Client: What is the target, and where is the site?

Consultant: It is a bacterial polyketide cyclase. The site combines helices with neighboring strands and loops, mixing hydrophobic side chains with exposed charges.

Client: The target sequence is: MPRKNPVTPEDSQPRSIVEAYHRAWTGGDVETAMAFVADDVSCRAPGVDLHGKSEYEQFIGGFAPRLTGLVDIASFADGNRVALFYCPQTAVADAAPVAECFTVEGGKIVDSVLIFDRLSFAPPADKA

The starting antibody Fv is: VH: EVQLVESGGGLVQPGGSLRLSCAASGFIFLFWDIHWVRQAPGKGLEWVAYIFPFLLFKSYADSVKGRFTISADTSKNTAYLQMNSLRAEDTAVYYCARIDWYLGKIESYWGQGTLVTVSS VL: DIQMTQSPSSLSASVGDRVTITCRASQSISDYLAWYQQKPGKAPKLLIYSATTLQSGVPSRFSGSRSGTDFTLTISSLQPEDFATYYCQQDDLKTGVLTFGQGTKVEIK

Backbone model:
């Protein structure tokens, strides 16, 4: 596991919520992951903006089943903001980094920003 | 209301090419697997290919690998099946389908199909 | 690749009969197995997903079960609208590959 920086007491709940969410969906349990997500969540991802829990669930539900592995890189927290860096692995990508920045309010994820190159996950023929 | 509408079928000679279209509406096209499934006259269902448009995840049946290419145009909410080097055994009704696979209510949405006939 | 062997290929039955259709997977698979009904000239209709879960709006006379690599669709009391062809379908979620059984045609006796 990567070594984490010491956390302050006010960082522990937001980081724990985001880490539980991450473990759940990357382990194939989208239903448990969605329990940590607010009904009115917003997400900005490459080429798409999502609003509401239903759209968010469709997003991760479409991606999660294709995971063949996961390499966690780092996590950081500052107050109610949590950043995760990791490489989700698929049949065609094993080292493509992803960053997510979450905002947690009232024990739920209310906002996320997802940063990655979509072409890293495409088959070689579509990368030309 | 989820709808899938296939088009582009027709008569083609062996060795020829054809492109099928699957126009989708009523759902977020980016986040769902779109499948092509074919049915030869009097025969069973045969899966052909799928695409997940957001990340271009794709797979093909062994019977079509190297000959068929699946793609998507997200600005038109449309998936395509480019069929090259067609053979008589490719003659079938081609369905496009959204086949759900994760939690909650699981649904299966199918178009009405488009006929491809490969004949001299 | 996973192959699904469906049996019987056809059967004749009367209204009220109990009908059983079996699919066997060539290797161990998850519960991601569905059963479809197809009538002539129509697209398939989902009956059962996750091996045993009845789709909304499907009559309770339909049921699915699993024993190891054998999956079974049962119609407890066949009705006139049940004369159709039935398919099992396996979903390999990691690859996105689907596999259909060969089909079972249920005909009126």
């Amino acid at each position: 596991m990567p070594r984490k920086n010491p956390v302050t007491p006010e960082d522990s709940q937001p980081r724990s919520i985001v880490e539980a969410y991450h473990r759940a969906w990357t382990g194939g349990d989208v239903e448990t992951a969605m329990a940590f997500v607010a009904d009115d969540v917003s997400c900005r991802a490459p080429g798409v903006d999502l609003h509401g829990k239903s759209e968010y669930e469709q997003f991760i539900g479409g991606f999660a089943p294709r995971l063949t592995g996961l390499v966690d890189i780092a996590s950081f927290a500052d107050g109610n903001r949590v950043a995760l860096f990791y490489c989700p692995q698929t049949a065609v990508a094993d080292a493509a980094p992803v960053a997510e920045c979450f905002t947690v309010e009232g024990g739920k994820i209310v906002d996320s920003v997802l940063i990655f190159d979509r072409l890293s996950f495409a088959p070689p023929a579509d990368k030309a | 209301e989820v709808q899938l509408v296939e088009s582009g079928g027709g008569l083609v000679q062996p060795g020829g090419s054809l492109r099928l279209s699957c126009a989708a509406s009523g759902f977020i096209f980016l986040f769902w697997d779109i499948h092509w499934v074919r049915q030869a006259p009097g025969k069973g269902l045969e899966w052909v290919a799928y695409i997940f448009p957001f990340l271009l995840f794709k797979s093909y049946a062994d019977s079509v690998k190297g000959r068929f290419t699946i793609s998507a145009d997200t600005s038109k909410n449309t998936a395509y099946l480019q069929m090259n080097s067609l053979r008589a055994e490719d003659t079938a009704v081609y369905y496009c389908a959204r086949i759900d696979w994760y939690l909650g209510k699981i649904e299966s949405y199918w178009g009405q199909g488009t006929l491809v006939t490969v004949s001299s | 690749d996973i192959q699904m062997t469906q049996s019987p290929s056809s059967l004749s039955a009367s209204v009220g009969d109990r009908v059983t259709i079996t699919c066997r997977a060539s290797q161990s698979i998850s519960d991601y197995l569905a059963w479809y009904q197809q009538k002539p000239g129509k697209a398939p209709k989902l009956l059962i997903y996750s091996a045993t879960t009845l789709q909304s709006g499907v009559p309770s006379r339909f049921s699915g079960s699993r024993s190891g690599t054998d999956f079974t669709l049962t119609i407890s009391s066949l009705q006139p609208e049940d004369f159709a062809t039935y398919y099992c379908q396996q979903d390999d979620l990691k690859t996105g590959v689907l596999t259909f059984g060969q089909g079972t045609k249920v005909e009126i006796k």

Consultant: Numbering runs sequentially along each chain, and residues without a VH or VL label belong to the target. The structures are models, so every effect on binding is a prediction, not a measurement.

Client: What does VH Phe54 to Tyr, in CDR-H2, do?

Consultant: It is predicted to boost binding. The phenylalanine lies against Val48, Phe59, Phe116 and Arg118, with its backbone hydrogen-bonded to Arg118. Tyrosine keeps all this and adds a hydrogen bond to the Pro46 backbone, so its hydroxyl probably supplies the gain. This candidate becomes the parent.

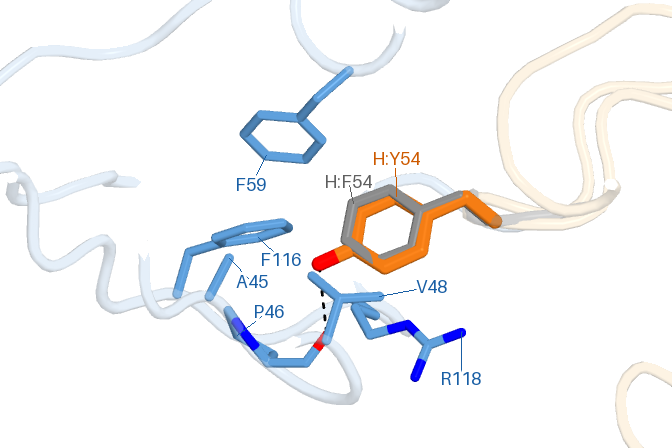
VH Phe54 to Tyr near Pro46, Phe59 and Arg118, with the old side chain gray, the new one orange and target residues blue. Throughout, dashed lines are the polar contacts of just the one model drawn; some don't hold up in repeat predictions, and the text doesn't count them.

Client: And VL Gly96 to Leu, in CDR-L3?

Consultant: The calculation disfavors it. Glycine only grazes Arg66, whereas leucine rests against it, and VH Tyr50 loses its hydrogen bond to that arginine. The extra bulk may disturb the surroundings of Arg66.

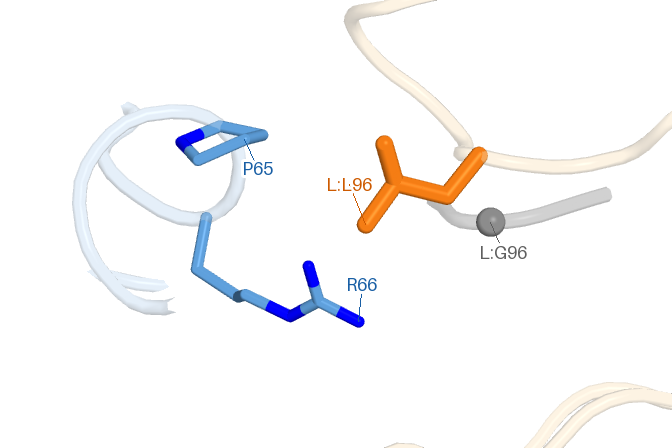
VL Gly96 to Leu beside Pro65 and Arg66.

Client: What about VH Tyr54 to Glu?

Consultant: This candidate is predicted to bind far more weakly. No reliable bound arrangement emerges, so its contacts are unknown. Trading a ring for a carboxylate among Val48, Phe59 and Phe116 is plausibly costly, even with Arg118 nearby.

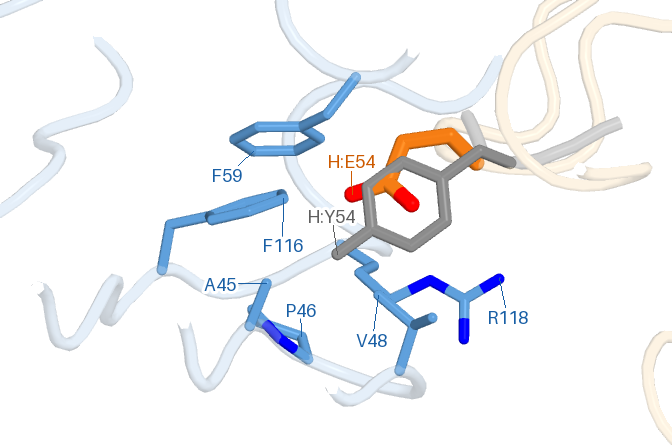
VH Tyr54 to Glu with Val48, Phe59, Phe116 and Arg118.

Client: How does VH Asp33 to Ala, in CDR-H1, fare?

Consultant: Predicted binding is about unchanged. The aspartate forms a salt bridge with Arg66, which alanine hardly reaches. Either that bridge adds little, or gains elsewhere offset it, such as a backbone hydrogen bond from VH Ile28 to Gln58. The parent keeps aspartate.

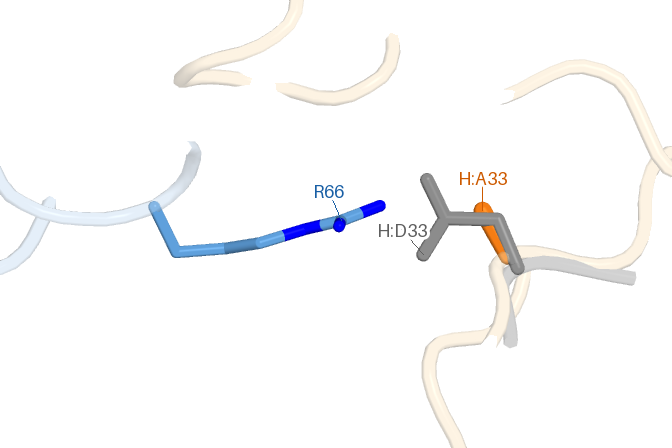
VH Asp33 to Ala next to Arg66.

Client: And VH Phe31 to Gly, in the same loop?

Consultant: It is predicted to diminish binding sharply. The ring covers Val48, Leu50, Gln58 and Phe59, while glycine just brushes Gln58. VH Trp32 also loses its hydrogen bond to Gln58. The phenylalanine appears to anchor this loop on a largely hydrophobic patch.

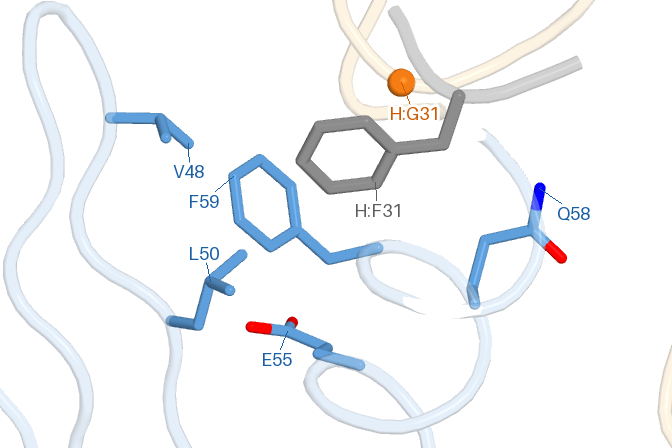
VH Phe31 to Gly with Val48, Leu50, Gln58 and Phe59.

Client: What happens with VH Phe31 to Ile together with VH Tyr54 to Gln?

Consultant: The pair is disfavored by the calculation. Isoleucine keeps Leu50, Gln58 and Phe59 but loses Val48. Glutamine preserves the hydrogen bonds to Pro46 and Arg118 but no longer lies against Val48 or Phe116. Hydrogen bonds seem not to make up for lost ring surface, though neither mutation can be blamed alone.

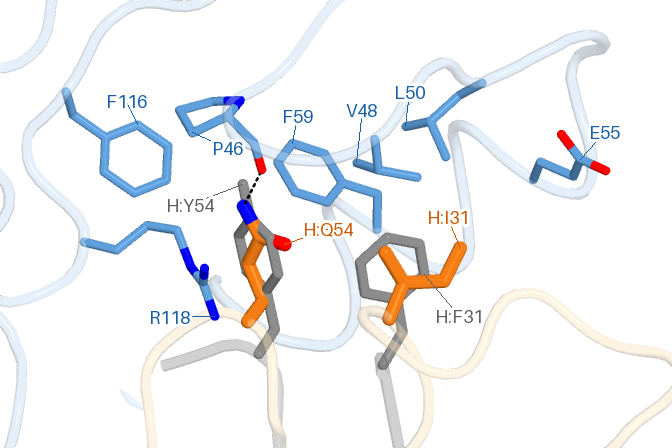
VH Phe31 to Ile and VH Tyr54 to Gln near Pro46, Val48, Leu50 and Phe116.

Client: What about VH Tyr102 to Lys, in CDR-H3?

Consultant: The calculation is essentially indifferent. Tyrosine touches Gly61; lysine touches Gly61 and Gly62, while VH Trp101 loses contact with Pro65. This helix surface apparently does not need a ring at VH 102. The parent stays.

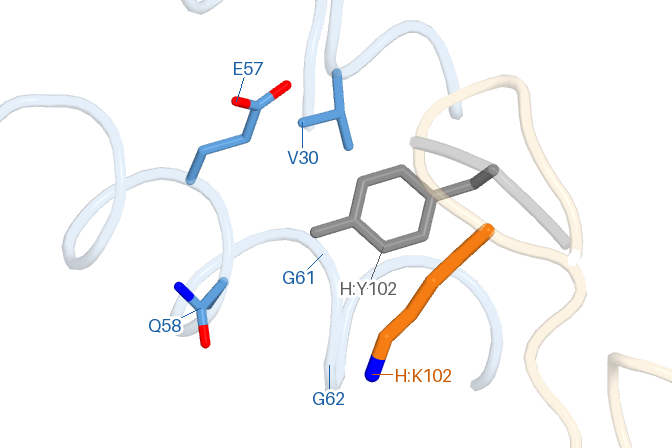
VH Tyr102 to Lys beside Glu57, Gly61 and Gly62.

Client: And VH Leu56 to Asp, in CDR-H2?

Consultant: Weaker binding is predicted. Leucine sits against Ala122 and Asp126, whereas aspartate makes only a glancing contact with Pro123. Lost nonpolar contact and repulsion from Asp126 are both plausible causes.

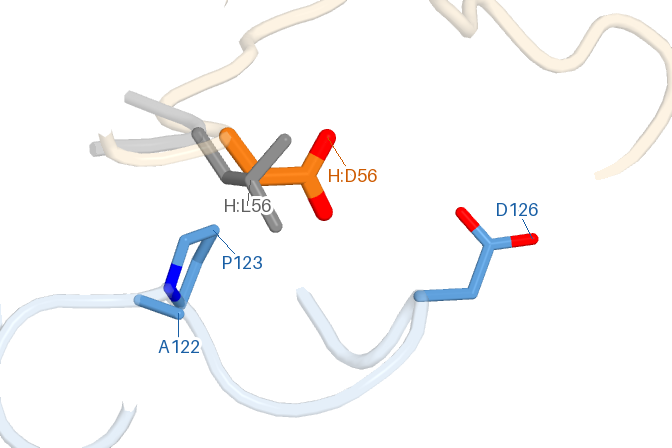
VH Leu56 to Asp with Ala122, Pro123 and Asp126.

Client: How about VH Tyr102 to Met?

Consultant: Predicted binding stays about level. Methionine keeps the Gly61 contact and reaches Glu57, but that extra touch brings no evident benefit, and the mutation is not carried forward.

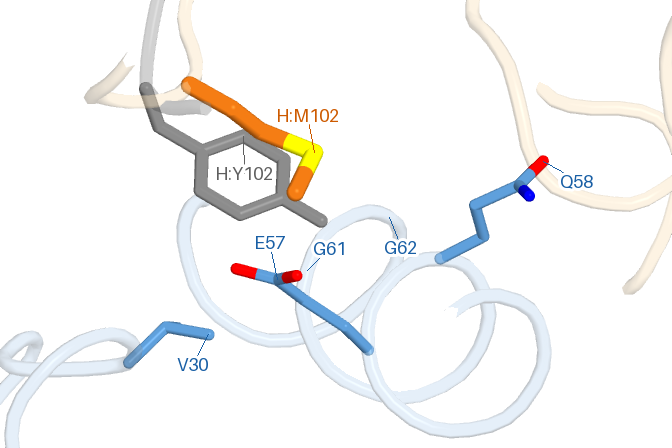
VH Tyr102 to Met near Glu57 and Gly61.

Client: What does VH Leu55 to Asn do?

Consultant: The calculation strongly disfavors it. Leucine nestles among Phe63, Phe116, Arg118 and Phe121. Asparagine leaves Phe63 and Phe116 and only skims Arg118 through Pro123. The residues are similar in size, so the likely problem is a polar amide facing an aromatic cluster.

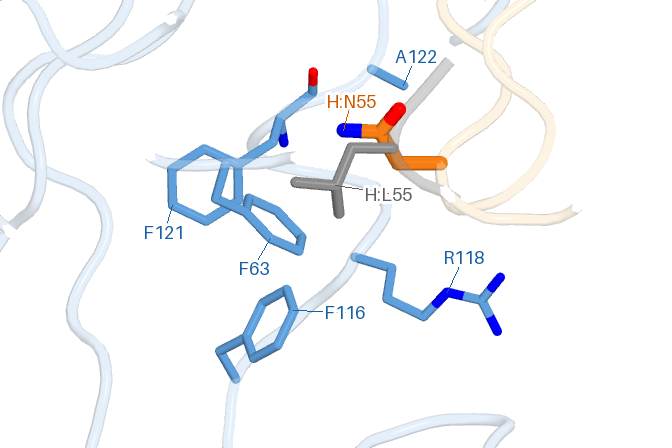
VH Leu55 to Asn among Phe63, Phe116, Arg118 and Phe121.

Client: And VH Tyr102 to Phe?

Consultant: It is predicted to leave binding much as it is. Both rings meet Gly61, so the hydroxyl seems dispensable. The parent retains tyrosine, although lysine, methionine and phenylalanine all do about as well.

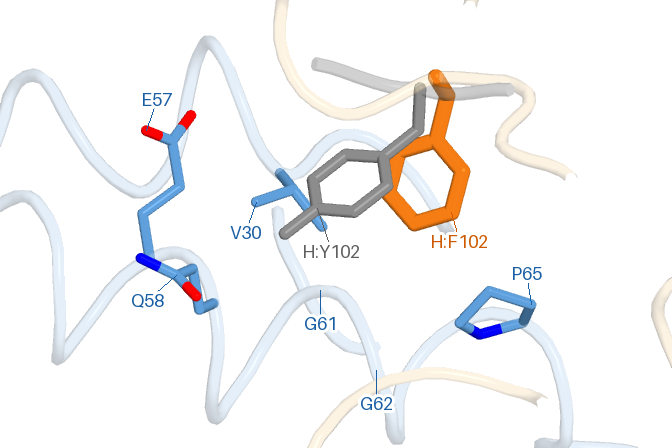
VH Tyr102 to Phe by Gly61, Gly62 and Pro65.

Client: What about VH Phe31 to Tyr?

Consultant: That is predicted to diminish binding greatly. Tyrosine still meets Val48, Leu50 and Phe59 but loses Gln58, a modest change that does not explain so large a drop. Perhaps the hydroxyl lacks room or a partner here, whereas at VH 54 it can reach a backbone group.

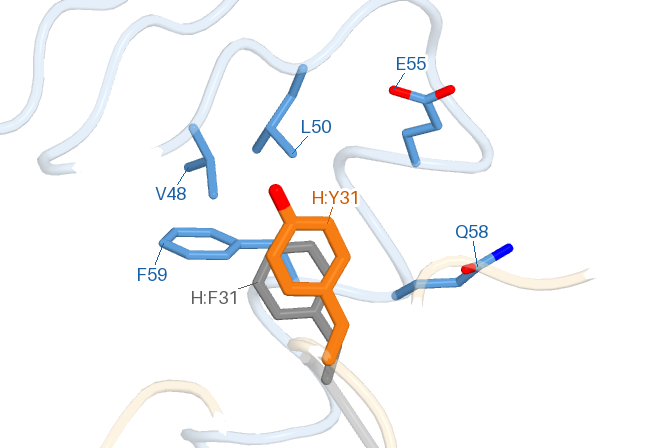
VH Phe31 to Tyr with Val48, Leu50, Gln58 and Phe59.

Client: How do VH Phe52 to Tyr and VH Phe57 to Leu, both in CDR-H2, fare together?

Consultant: This candidate is predicted to bind more tightly and becomes the parent. VH Tyr52 keeps the Gly62 contact and adds Arg66. VH Leu57 stays against Arg66 and exchanges Phe63 and Thr90 for Pro123. VH Ile28 gains a backbone hydrogen bond to Gln58, while VH Tyr50 loses its bond to Arg66, so that bond is evidently not essential. The pair may fit better around the arginine, but the credit cannot be divided.

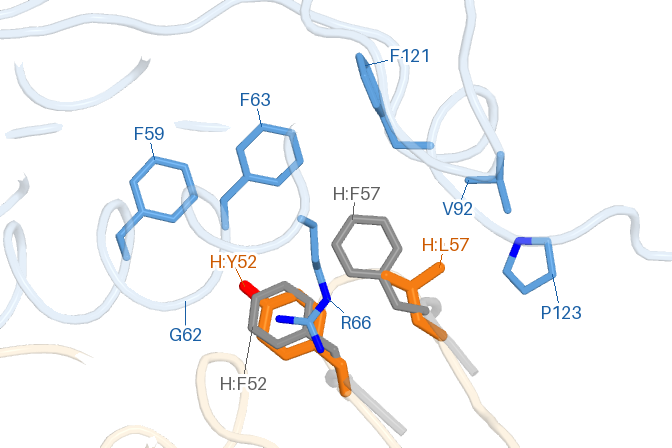
VH Phe52 to Tyr and VH Phe57 to Leu near Gly62, Phe63, Arg66 and Pro123.

Client: And VH Tyr52 to Asp?

Consultant: Much weaker binding is predicted. Aspartate gains a salt bridge with Arg66 but gives up Gly62, and VH Ile28 comes away from Gln58. A ring lying over the helix seems worth more than a charge pair, since glycine leaves a flat surface that suits aromatics.

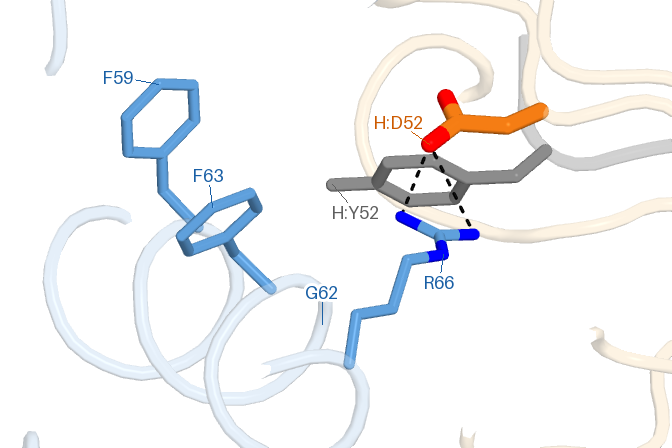
VH Tyr52 to Asp beside Gly62 and Arg66.

Client: What about VH Leu57 to Arg?

Consultant: It is disfavored by the calculation. The new arginine still touches Arg66 but loses Pro123, and VH Tyr52 loses contact with Arg66. Bringing positive charges so close together probably contributes.

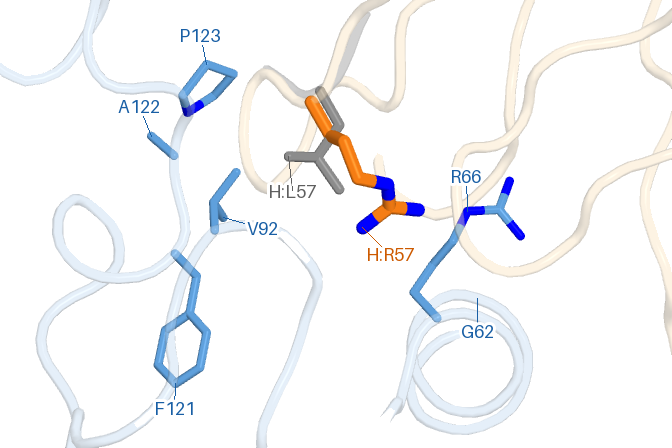
VH Leu57 to Arg near Arg66 and Pro123.

Client: And VH Phe31 to Arg with VH Tyr52 to Thr?

Consultant: Together they are predicted to diminish binding severely. The model yields no trustworthy complex, so new contacts cannot be described. The candidate removes the rings that cover the Val48 patch and Gly62, and either loss, or the added charge, could be responsible.

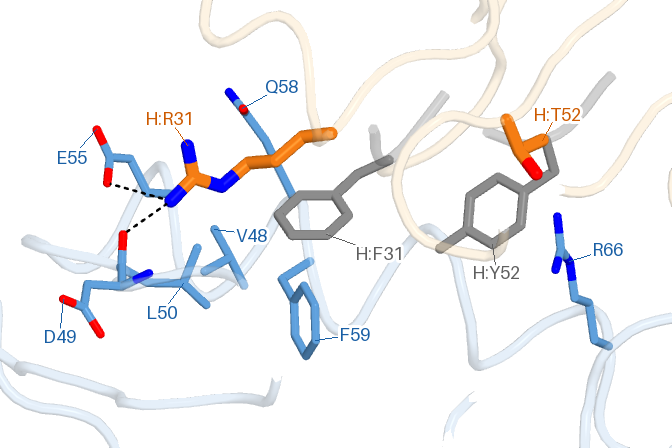
VH Phe31 to Arg and VH Tyr52 to Thr with Val48, Leu50, Phe59 and Arg66.

Client: Which design comes out best overall?

Consultant: The one carrying VH Phe52 to Tyr, Phe54 to Tyr and Phe57 to Leu. It is predicted to bind far more tightly than the start, and its interface is modeled with confidence.

Its sequence is: VH: EVQLVESGGGLVQPGGSLRLSCAASGFIFLFWDIHWVRQAPGKGLEWVAYIYPYLLLKSYADSVKGRFTISADTSKNTAYLQMNSLRAEDTAVYYCARIDWYLGKIESYWGQGTLVTVSS VL: DIQMTQSPSSLSASVGDRVTITCRASQSISDYLAWYQQKPGKAPKLLIYSATTLQSGVPSRFSGSRSGTDFTLTISSLQPEDFATYYCQQDDLKTGVLTFGQGTKVEIK

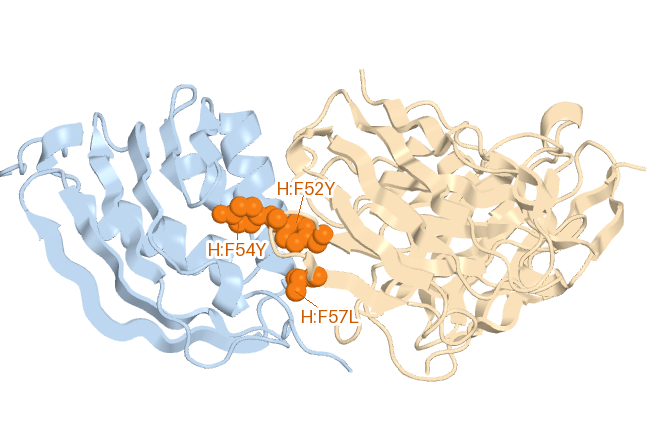
The whole final complex, with the target pale blue, the binder pale orange and side chains that differ from the start as orange spheres.

Client: So what does this target want from a binder?

Consultant: The predictions favor ring and nonpolar contacts from CDR-H1 and CDR-H2. VH 31 prefers phenylalanine against Val48, Leu50 and Phe59. VH 54 prefers tyrosine, with its ring against Phe59 and Phe116 and a hydrogen bond to the Pro46 backbone. VH 55 suits a hydrophobic residue such as leucine against Phe63 and Phe121, and leucine is also preferred to aspartate at VH 56. Around Gly62 and Arg66, tyrosine at VH 52 and leucine at VH 57 are favored as a pair. VH 102 is tolerant, and the VH Asp33 salt bridge appears optional.

The calculations argue against glycine or tyrosine at VH 31, a polar amide at VH 55, acids at VH 52, 54 or 56, arginine at VH 57, and leucine's bulk at VL 96. Above all, they disfavor giving up a well-seated ring for a charge, even one that forms a salt bridge.